# Side-chain replacements in a nanobody against a periplasmic binding protein

The target was a periplasmic binding family protein from Gammaproteobacteria. Its site combined a helical surface, partly hydrophobic, with neighboring loops bearing charged side chains.

Target sequence: MNKLLYSLLAATWCSLAQAEIAVIVHPSSAIDALTEDDVARLYLGKSKSFPNGDQATPLNQEEGSATRQAFHEQVTKKNPSQYKAYWSQLVFTGKGTPPKEAANDGAVKSMVAANPGTIGYIDAGAVDSSVKVVMKVP

Starting nanobody sequence: QVQLVESGGGMVQPGGSLRLSCAASGFTFSDYEMSWVRRAPGKGPEWVSTIEKNGSSANYADSVKGRFTISRDNAKNTLYLQMNSLKPEDTALYYCAALNMDELEQHWGQGTQVTVSS

Co-folded model of the target and the binder:
């Protein structure tokens, strides 16, 4: 009779979901893990390759995405306004073009799964075997 | 036809002020981040400032922060740069520039000359 009360308490505790972002690459990639700095350099145009020298093509989610905002605030240390200003600076000084955008988690996952050399970020709950996780953003 | 036309440049003594304007036409002004970019004699382009589409947030190069203020009036399709406490190193051709990040489309004006000399 007392086991039902403990089950109710455990169920309420387990209702808290983790909000985590996964950085993903194509499953055939030789890259198994990346540091936060490795990923930041790609998304700021400071590097065009993975640490092993393979060409890297970063994908952003579209402006207004909560996942995009959370990723950049943690990884590139830029809020949406700062990230746009950073890339405006590079575009107008001829120093690069911003990463291409994809609409959502599903679009990013599909593009990464289809295109070796791409890197993207999605909600960790959207990960499946079509892609390989190389970093998690808490 | 897209046009960005800068005005308000000129000669001024160190410590002086100028207000630049940029009149935009031929595109939906409120869809674009707007920037000022300058080119000093013998140098490449230097980003000065960017303002968000709705005017709610602005970012500045360290060299001008606290002295320059970017603003926009979307009803008049006009971008502004208030330049205070001008220094000789601010001497440059100042360009109005527009960027739509969604379409990766950019537009440039012809520039207005600012000369700060004693």
């Amino acid at each position: 009779m007392n086991k039902l009360l403990y089950s109710l308490l455990a169920a309420t505790w387990c209702s808290l979901a983790q909000a985590e972002i996964a950085v993903i690459v194509h499953p055939s990639s030789a890259i198994d893990a990346l540091t936060e700095d490795d990923v930041a350099r790609l998304y700021l145009g400071k590097s065009k390759s993975f640490p092993n020298g393979d060409q890297a093509t970063p994908l952003n989610q579209e402006e207004g995405s909560a996942t995009r905002q959370a990723f950049h605030e943690q990884v590139t240390k830029k809020n949406p306004s700062q990230y746009k200003a950073y890339w405006s600076q590079l575009v107008f000084t001829g120093k690069g073009t911003p990463p291409k955008e994809a609409a959502n988690d599903g679009a990013v996952k599909s593009m990464v799964a289809a295109n070796p050399g791409t890197i993207g970020y999605i909600d960790a709950g959207a990960v499946d075997s079509s892609v390989k996780v190389v970093m998690k953003v808490p | 036809q897209v046009q960005l036309v800068e005005s308000g440049g000129g000669m001024v003594q160190p410590g002086g002020s100028l207000r630049l304007s940029c009149a935009a036409s031929g595109f939906t002004f409120s869809d674009y981040e707007m920037s000022w970019v300058r080119r000093a004699p013998g140098k490449g382009p230097e980003w000065v400032s960017t303002i968000e589409k709705n005017g709610s947030s602005a970012n500045y190069a360290d060299s001008v922060k606290g002295r320059f203020t970017i603003s926009r009036d979307n009803a008049k399709n006009t971008l502004y740069l208030q330049m205070n406490s001008l220094k000789p190193e601010d001497t440059a051709l100042y360009y109005c520039a527009a960027l739509n990040m969604d379409e990766l489309e950019q537009h440039w004006g012809q520039g207005t000359q600012v000369t700060v000399s004693s």

The helical surface ran from target Pro80 to Thr93, and the loops supplied Glu62, Glu63 and Thr97 through Glu101. Each variant was made from the best design so far, the incumbent, and compared with it. All structures and outcomes came from computational prediction, not measurement.

## Lys53→Arg and Ser57→Lys

In the binder's CDR2 loop, Lys53 grazed target Glu63 and Ser57 hydrogen-bonded to target Ser81. Together, Lys53→Arg and Ser57→Lys were predicted to render the binder less potent. The variant could not be placed reliably on the target, so neither replacement could be singled out.

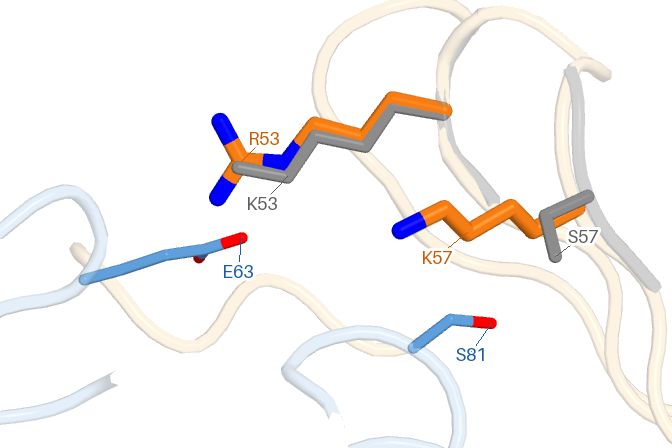
Lys53→Arg and Ser57→Lys are laid onto the earlier pose near target Glu63 and Ser81, with old side chains gray, new ones orange and target residues blue. Throughout, dashed lines are the polar contacts of just the one model drawn; the text follows the consensus of the predictions, so the two can differ.

## Asp102→Ser

Binder Asp102, in CDR3, lay close to the like charge of target Glu101. For Asp102→Ser, the computed binding verdict was strongly favorable. Serine hydrogen-bonded to that glutamate, probably turning a repulsion into an attraction. This variant became the incumbent.

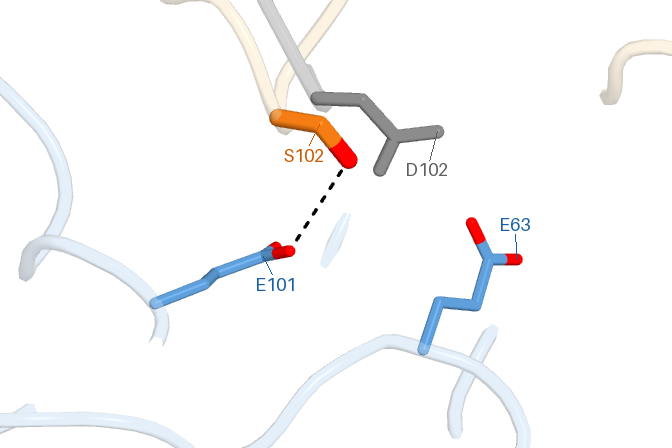
Asp102→Ser is shown with target Glu63 and Glu101.

## Glu33→His

Binder Glu33, in CDR1, lay against target Lys84 and formed a salt bridge with it, although the acidic target Glu63 was nearby. Given Glu33→His, the variant was expected to fall far short of the incumbent in binding. No dependable pose emerged, but a mostly neutral histidine would presumably forfeit the salt bridge.

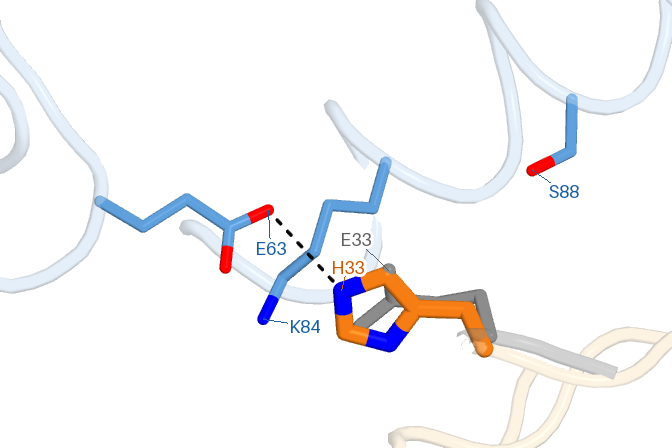
Glu33→His is shown with target Glu63, Lys84 and Ser88.

## Ser102→His

Binder Ser102 held a hydrogen bond to target Glu101. Ser102→His left the modelled binder about as sticky as before, and serine stayed. Histidine preserved the bond, which may explain the tie, although binder Met101 lost contact with target Pro98.

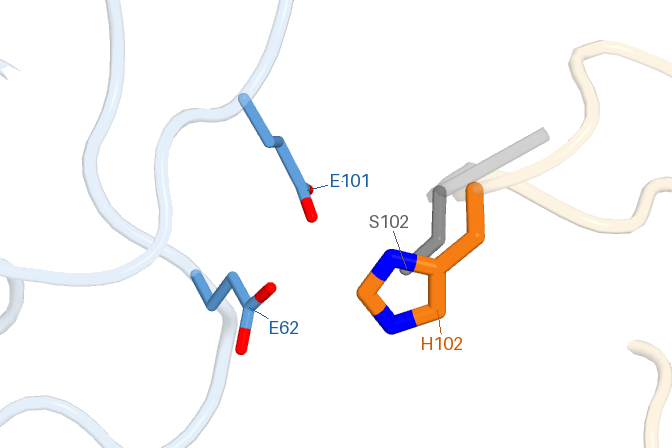
Ser102→His is shown with target Glu62 and Glu101.

## Leu104→Arg

Binder Leu104, in CDR3, rested against target Thr97 and Pro98. Leu104→Arg rendered the binder more potent in the prediction and was carried forward. Arginine lay along target Thr97 and Lys100 and hydrogen-bonded to the backbone of target Pro98. That polar anchor apparently outweighed a lost contact between binder Gln106 and target Phe92.

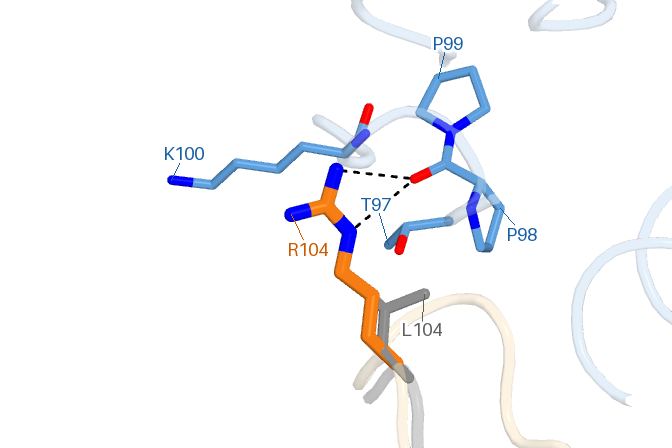
Leu104→Arg is shown with target Thr97, Pro98, Pro99 and Lys100.

## Asn59→Leu

Binder Asn59, in CDR2, hydrogen-bonded to both the side chain and backbone of target Ser81 and touched target Ala85. The predicted verdict on Asn59→Leu was strongly unfavorable. Leucine settled against target Gln82 and Ala85, but nonpolar bulk seemed a poor substitute for the amide's hydrogen bonds.

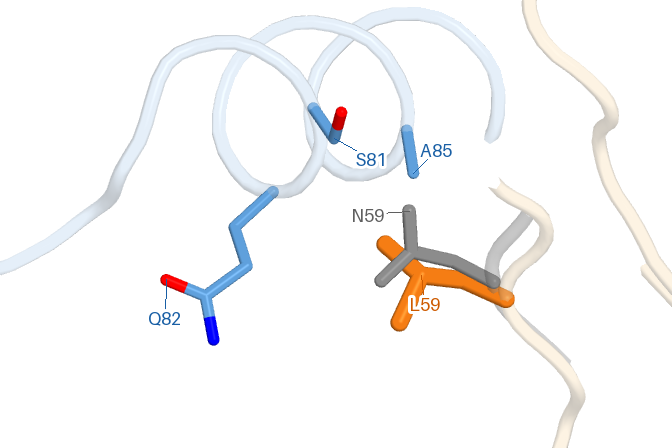
Asn59→Leu is shown with target Ser81, Gln82 and Ala85.

## Glu33→Trp

Glu33→Trp put a large aromatic ring in place of the binder carboxylate paired with target Lys84. The variant was expected to trail the incumbent by a wide margin. Tryptophan touched target Ser81 and Lys84 but offered no charge. Binder Glu52 also lost its salt bridge to that lysine and its packing against that serine, while binder Leu99 parted from target Val91. As with histidine, lost charge pairing was a likely cause, here perhaps compounded by crowding.

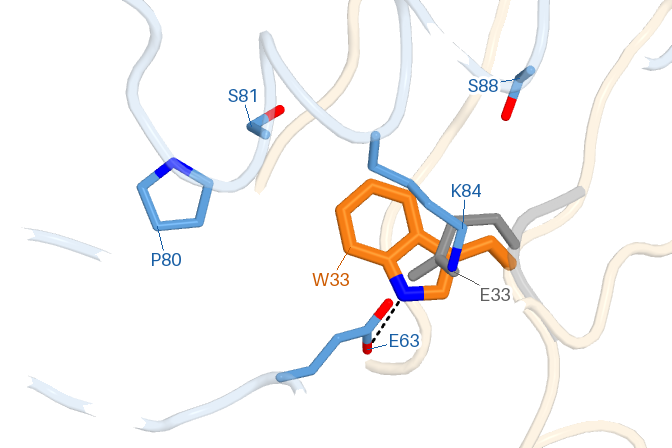
Glu33→Trp is shown with target Glu63, Pro80, Ser81, Lys84 and Ser88.

## Glu52→Arg and Arg104→Leu

Binder Glu52, in CDR2, sat near target Glu63, formed a salt bridge with target Lys84 and hydrogen-bonded to the backbone of target Ser81. Binder Arg104 held the backbone of target Pro98. Glu52→Arg with Arg104→Leu made the modelled binder far less sticky.

Binder Arg52 paired with target Glu63 instead of Lys84, while binder Lys53 lost its own bridge to that glutamate and binder Asn59 lost its bond to the target backbone. Leucine merely touched target Pro98. Undoing the earlier gain at position 104 probably explained part of the loss, and the charge reversal plausibly added to it.

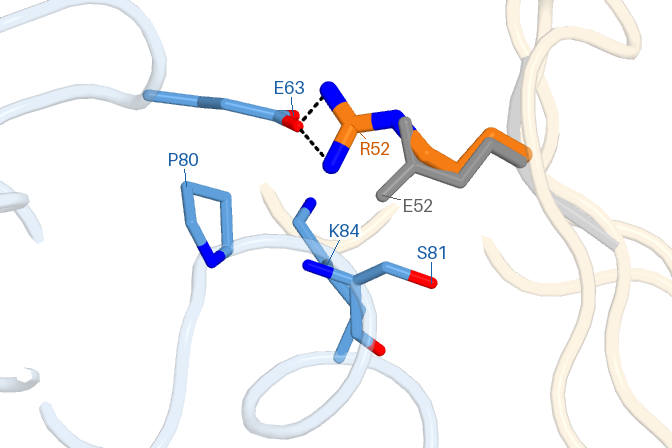
Glu52→Arg is shown with target Glu63, Pro80, Ser81 and Lys84.

## Ser57→Ile

Ser57→Ile removed a binder hydroxyl that hydrogen-bonded to target Ser81. The replacement was predicted to make the binder less potent. Isoleucine still touched the target serine but could not bond to it, suggesting that polarity mattered more here than simple contact.

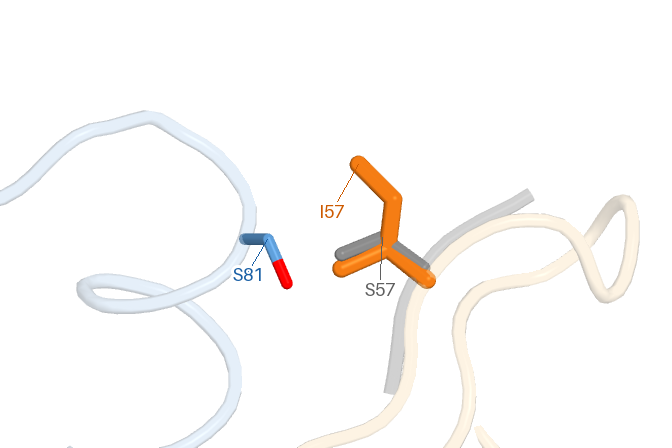
Ser57→Ile is shown with target Ser81.

## Arg104→Lys

Binder Arg104 lay along target Thr97 and Lys100 while bonding to the backbone of target Pro98. For Arg104→Lys, the computed verdict was unfavorable. Lysine kept the bond and rested against the proline, and binder Gln106 regained target Phe92, but the contacts with target Thr97 and Lys100 disappeared. Charge alone seemed insufficient, perhaps because arginine's longer side chain and flat tip covered more of the loop.

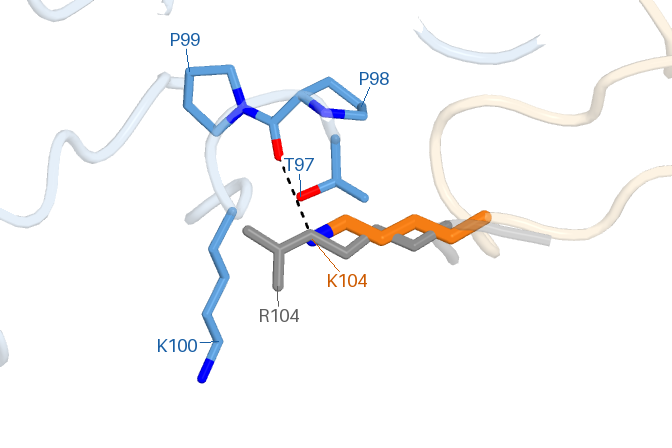
Arg104→Lys is shown with target Thr97, Pro98, Pro99 and Lys100.

## Ala58→Gly

Binder Ala58, in CDR2, only brushed target Ser81. Given Ala58→Gly, the variant was expected to roughly equal the incumbent, and alanine stayed. Glycine made no persistent contact, so the missing methyl group had probably contributed little.

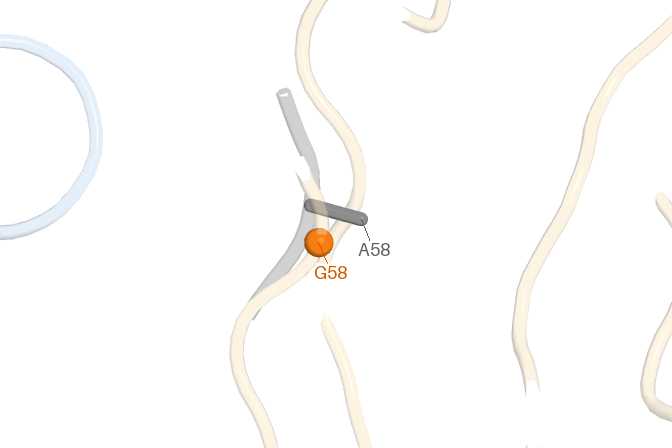
Ala58→Gly is shown with no target residue near enough to draw.

## Met101→Lys

Binder Met101, in CDR3, nestled among target Tyr83, Lys84, Trp87 and Pro98. Met101→Lys was predicted to leave the binder far less sticky. The resulting pose was too uncertain to interpret, but a positive charge would plausibly be costly on a largely nonpolar patch beside another lysine.

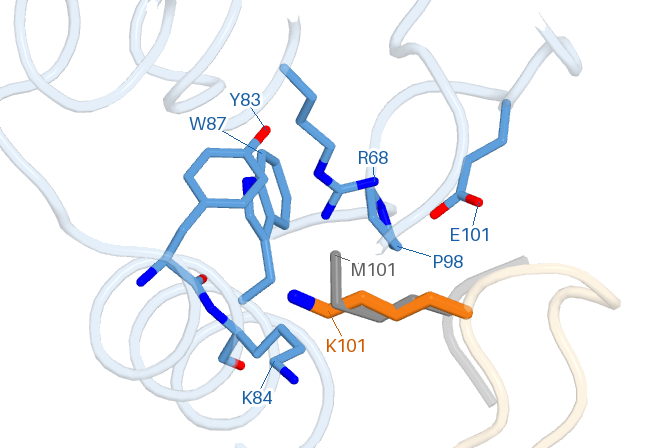
Met101→Lys is laid onto the earlier pose among target Arg68, Tyr83, Lys84, Trp87, Pro98 and Glu101.

## Met101→Leu

Met101→Leu offered the same target patch a branched hydrocarbon in place of the binder's flexible methionine. It lowered the predicted potency. Leucine retained target Lys84, Trp87 and Pro98 but missed Tyr83, and its shorter shape may have filled the space less well.

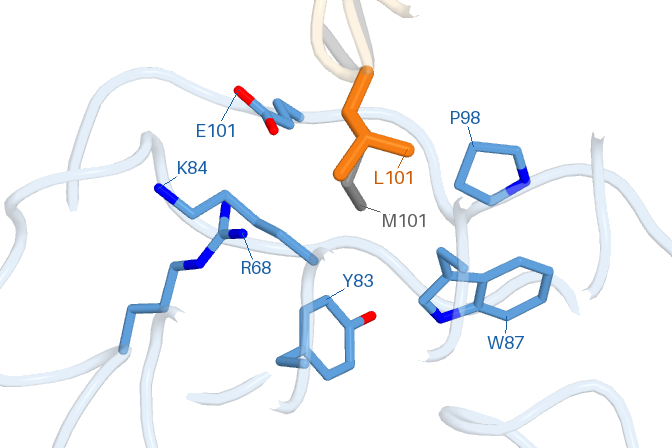
Met101→Leu is shown with target Arg68, Tyr83, Lys84, Trp87, Pro98 and Glu101.

## Ala98→Met and Arg104→Lys

Binder Ala98, in CDR3, scarcely reached target Phe92, while binder Arg104 engaged target Thr97, Pro98 and Lys100. For Ala98→Met with Arg104→Lys, the computed verdict was strongly unfavorable.

Methionine still only grazed the phenylalanine, and lysine found no lasting partner. Binder Gln106 regained target Phe92, but binder Thr50 left target Ser88, and binder Glu52 and Lys53 lost their salt bridges. Because Arg104→Lys alone had cost less, the added methionine may have unsettled the wider interface.

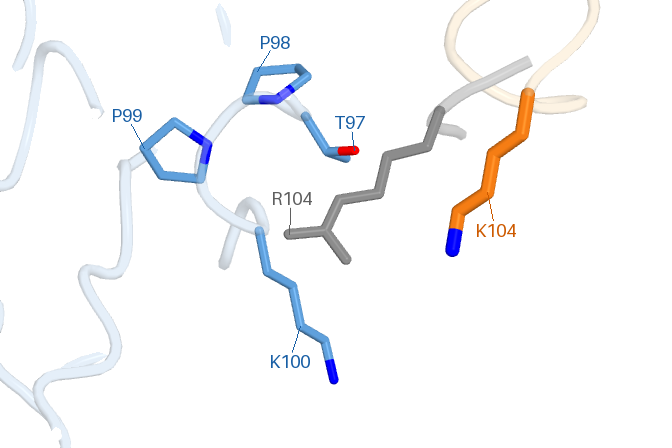
Arg104→Lys in this double variant is shown with target Thr97, Pro98, Pro99 and Lys100.

## Met101→Phe and Ser102→His

Binder Met101 occupied the patch around target Trp87, and binder Ser102 hydrogen-bonded to target Glu101. Given Met101→Phe and Ser102→His, the variant was expected to surpass the incumbent in binding, and both replacements were kept.

Phenylalanine met target Lys84, Trp87 and Pro98, while histidine preserved the hydrogen bond and lay against target Glu62 and Glu101. Binder Arg104 added packing against target Pro98, and binder Leu99 lost target Ser88. Phenylalanine touched the same residues as leucine had, so those contacts alone did not explain the difference. Its broad ring may have fitted better, since histidine alone had been neutral in an earlier incumbent, but phenylalanine was never tested separately.

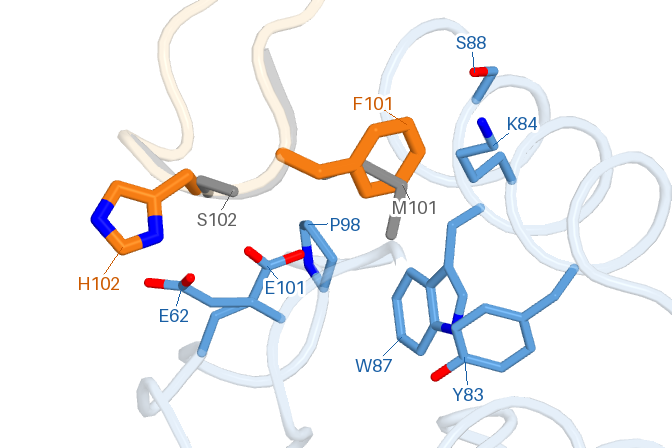
Met101→Phe and Ser102→His are shown with target Glu62, Tyr83, Lys84, Trp87, Ser88, Pro98 and Glu101.

## Met101→Phe, Asp102→His and Leu104→Arg together

The best design differed from the start by these three CDR3 replacements. It was predicted to bind far better, with a confidently modelled interface.

Final sequence: QVQLVESGGGMVQPGGSLRLSCAASGFTFSDYEMSWVRRAPGKGPEWVSTIEKNGSSANYADSVKGRFTISRDNAKNTLYLQMNSLKPEDTALYYCAALNFHEREQHWGQGTQVTVSS

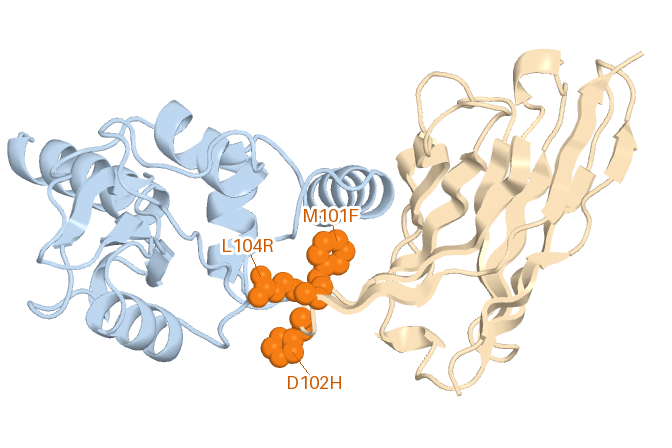
The whole complex shows the target in pale blue and the binder in pale orange, with Met101→Phe, Asp102→His and Leu104→Arg as orange spheres.

## What the predictions favored

Along the helix, the predictions favored acidic binder residues at 33 and 52 facing target Lys84, and small hydrogen-bonding residues at 57 and 59 facing target Ser81. Binder Lys53 paired with target Glu63. Binder Ser35, Val37, Ala97, Leu99 and Trp108 surrounded target Phe92, although none was varied.

In CDR3, the favored combination was a large hydrophobic residue at binder position 101 against target Trp87, an uncharged hydrogen-bond donor at 102 for target Glu101, and arginine at 104 for the backbone of target Pro98.

The predictions argued against removing the acids near target Lys84, placing hydrocarbon side chains at binder 57 or 59, and putting lysine at binder 101 or an acid at 102. Added bulk at binder 98 was also suspect. Even conservative replacements, Met101→Leu and Arg104→Lys, weakened predicted binding, suggesting that this target discriminated by shape as well as by charge and polarity.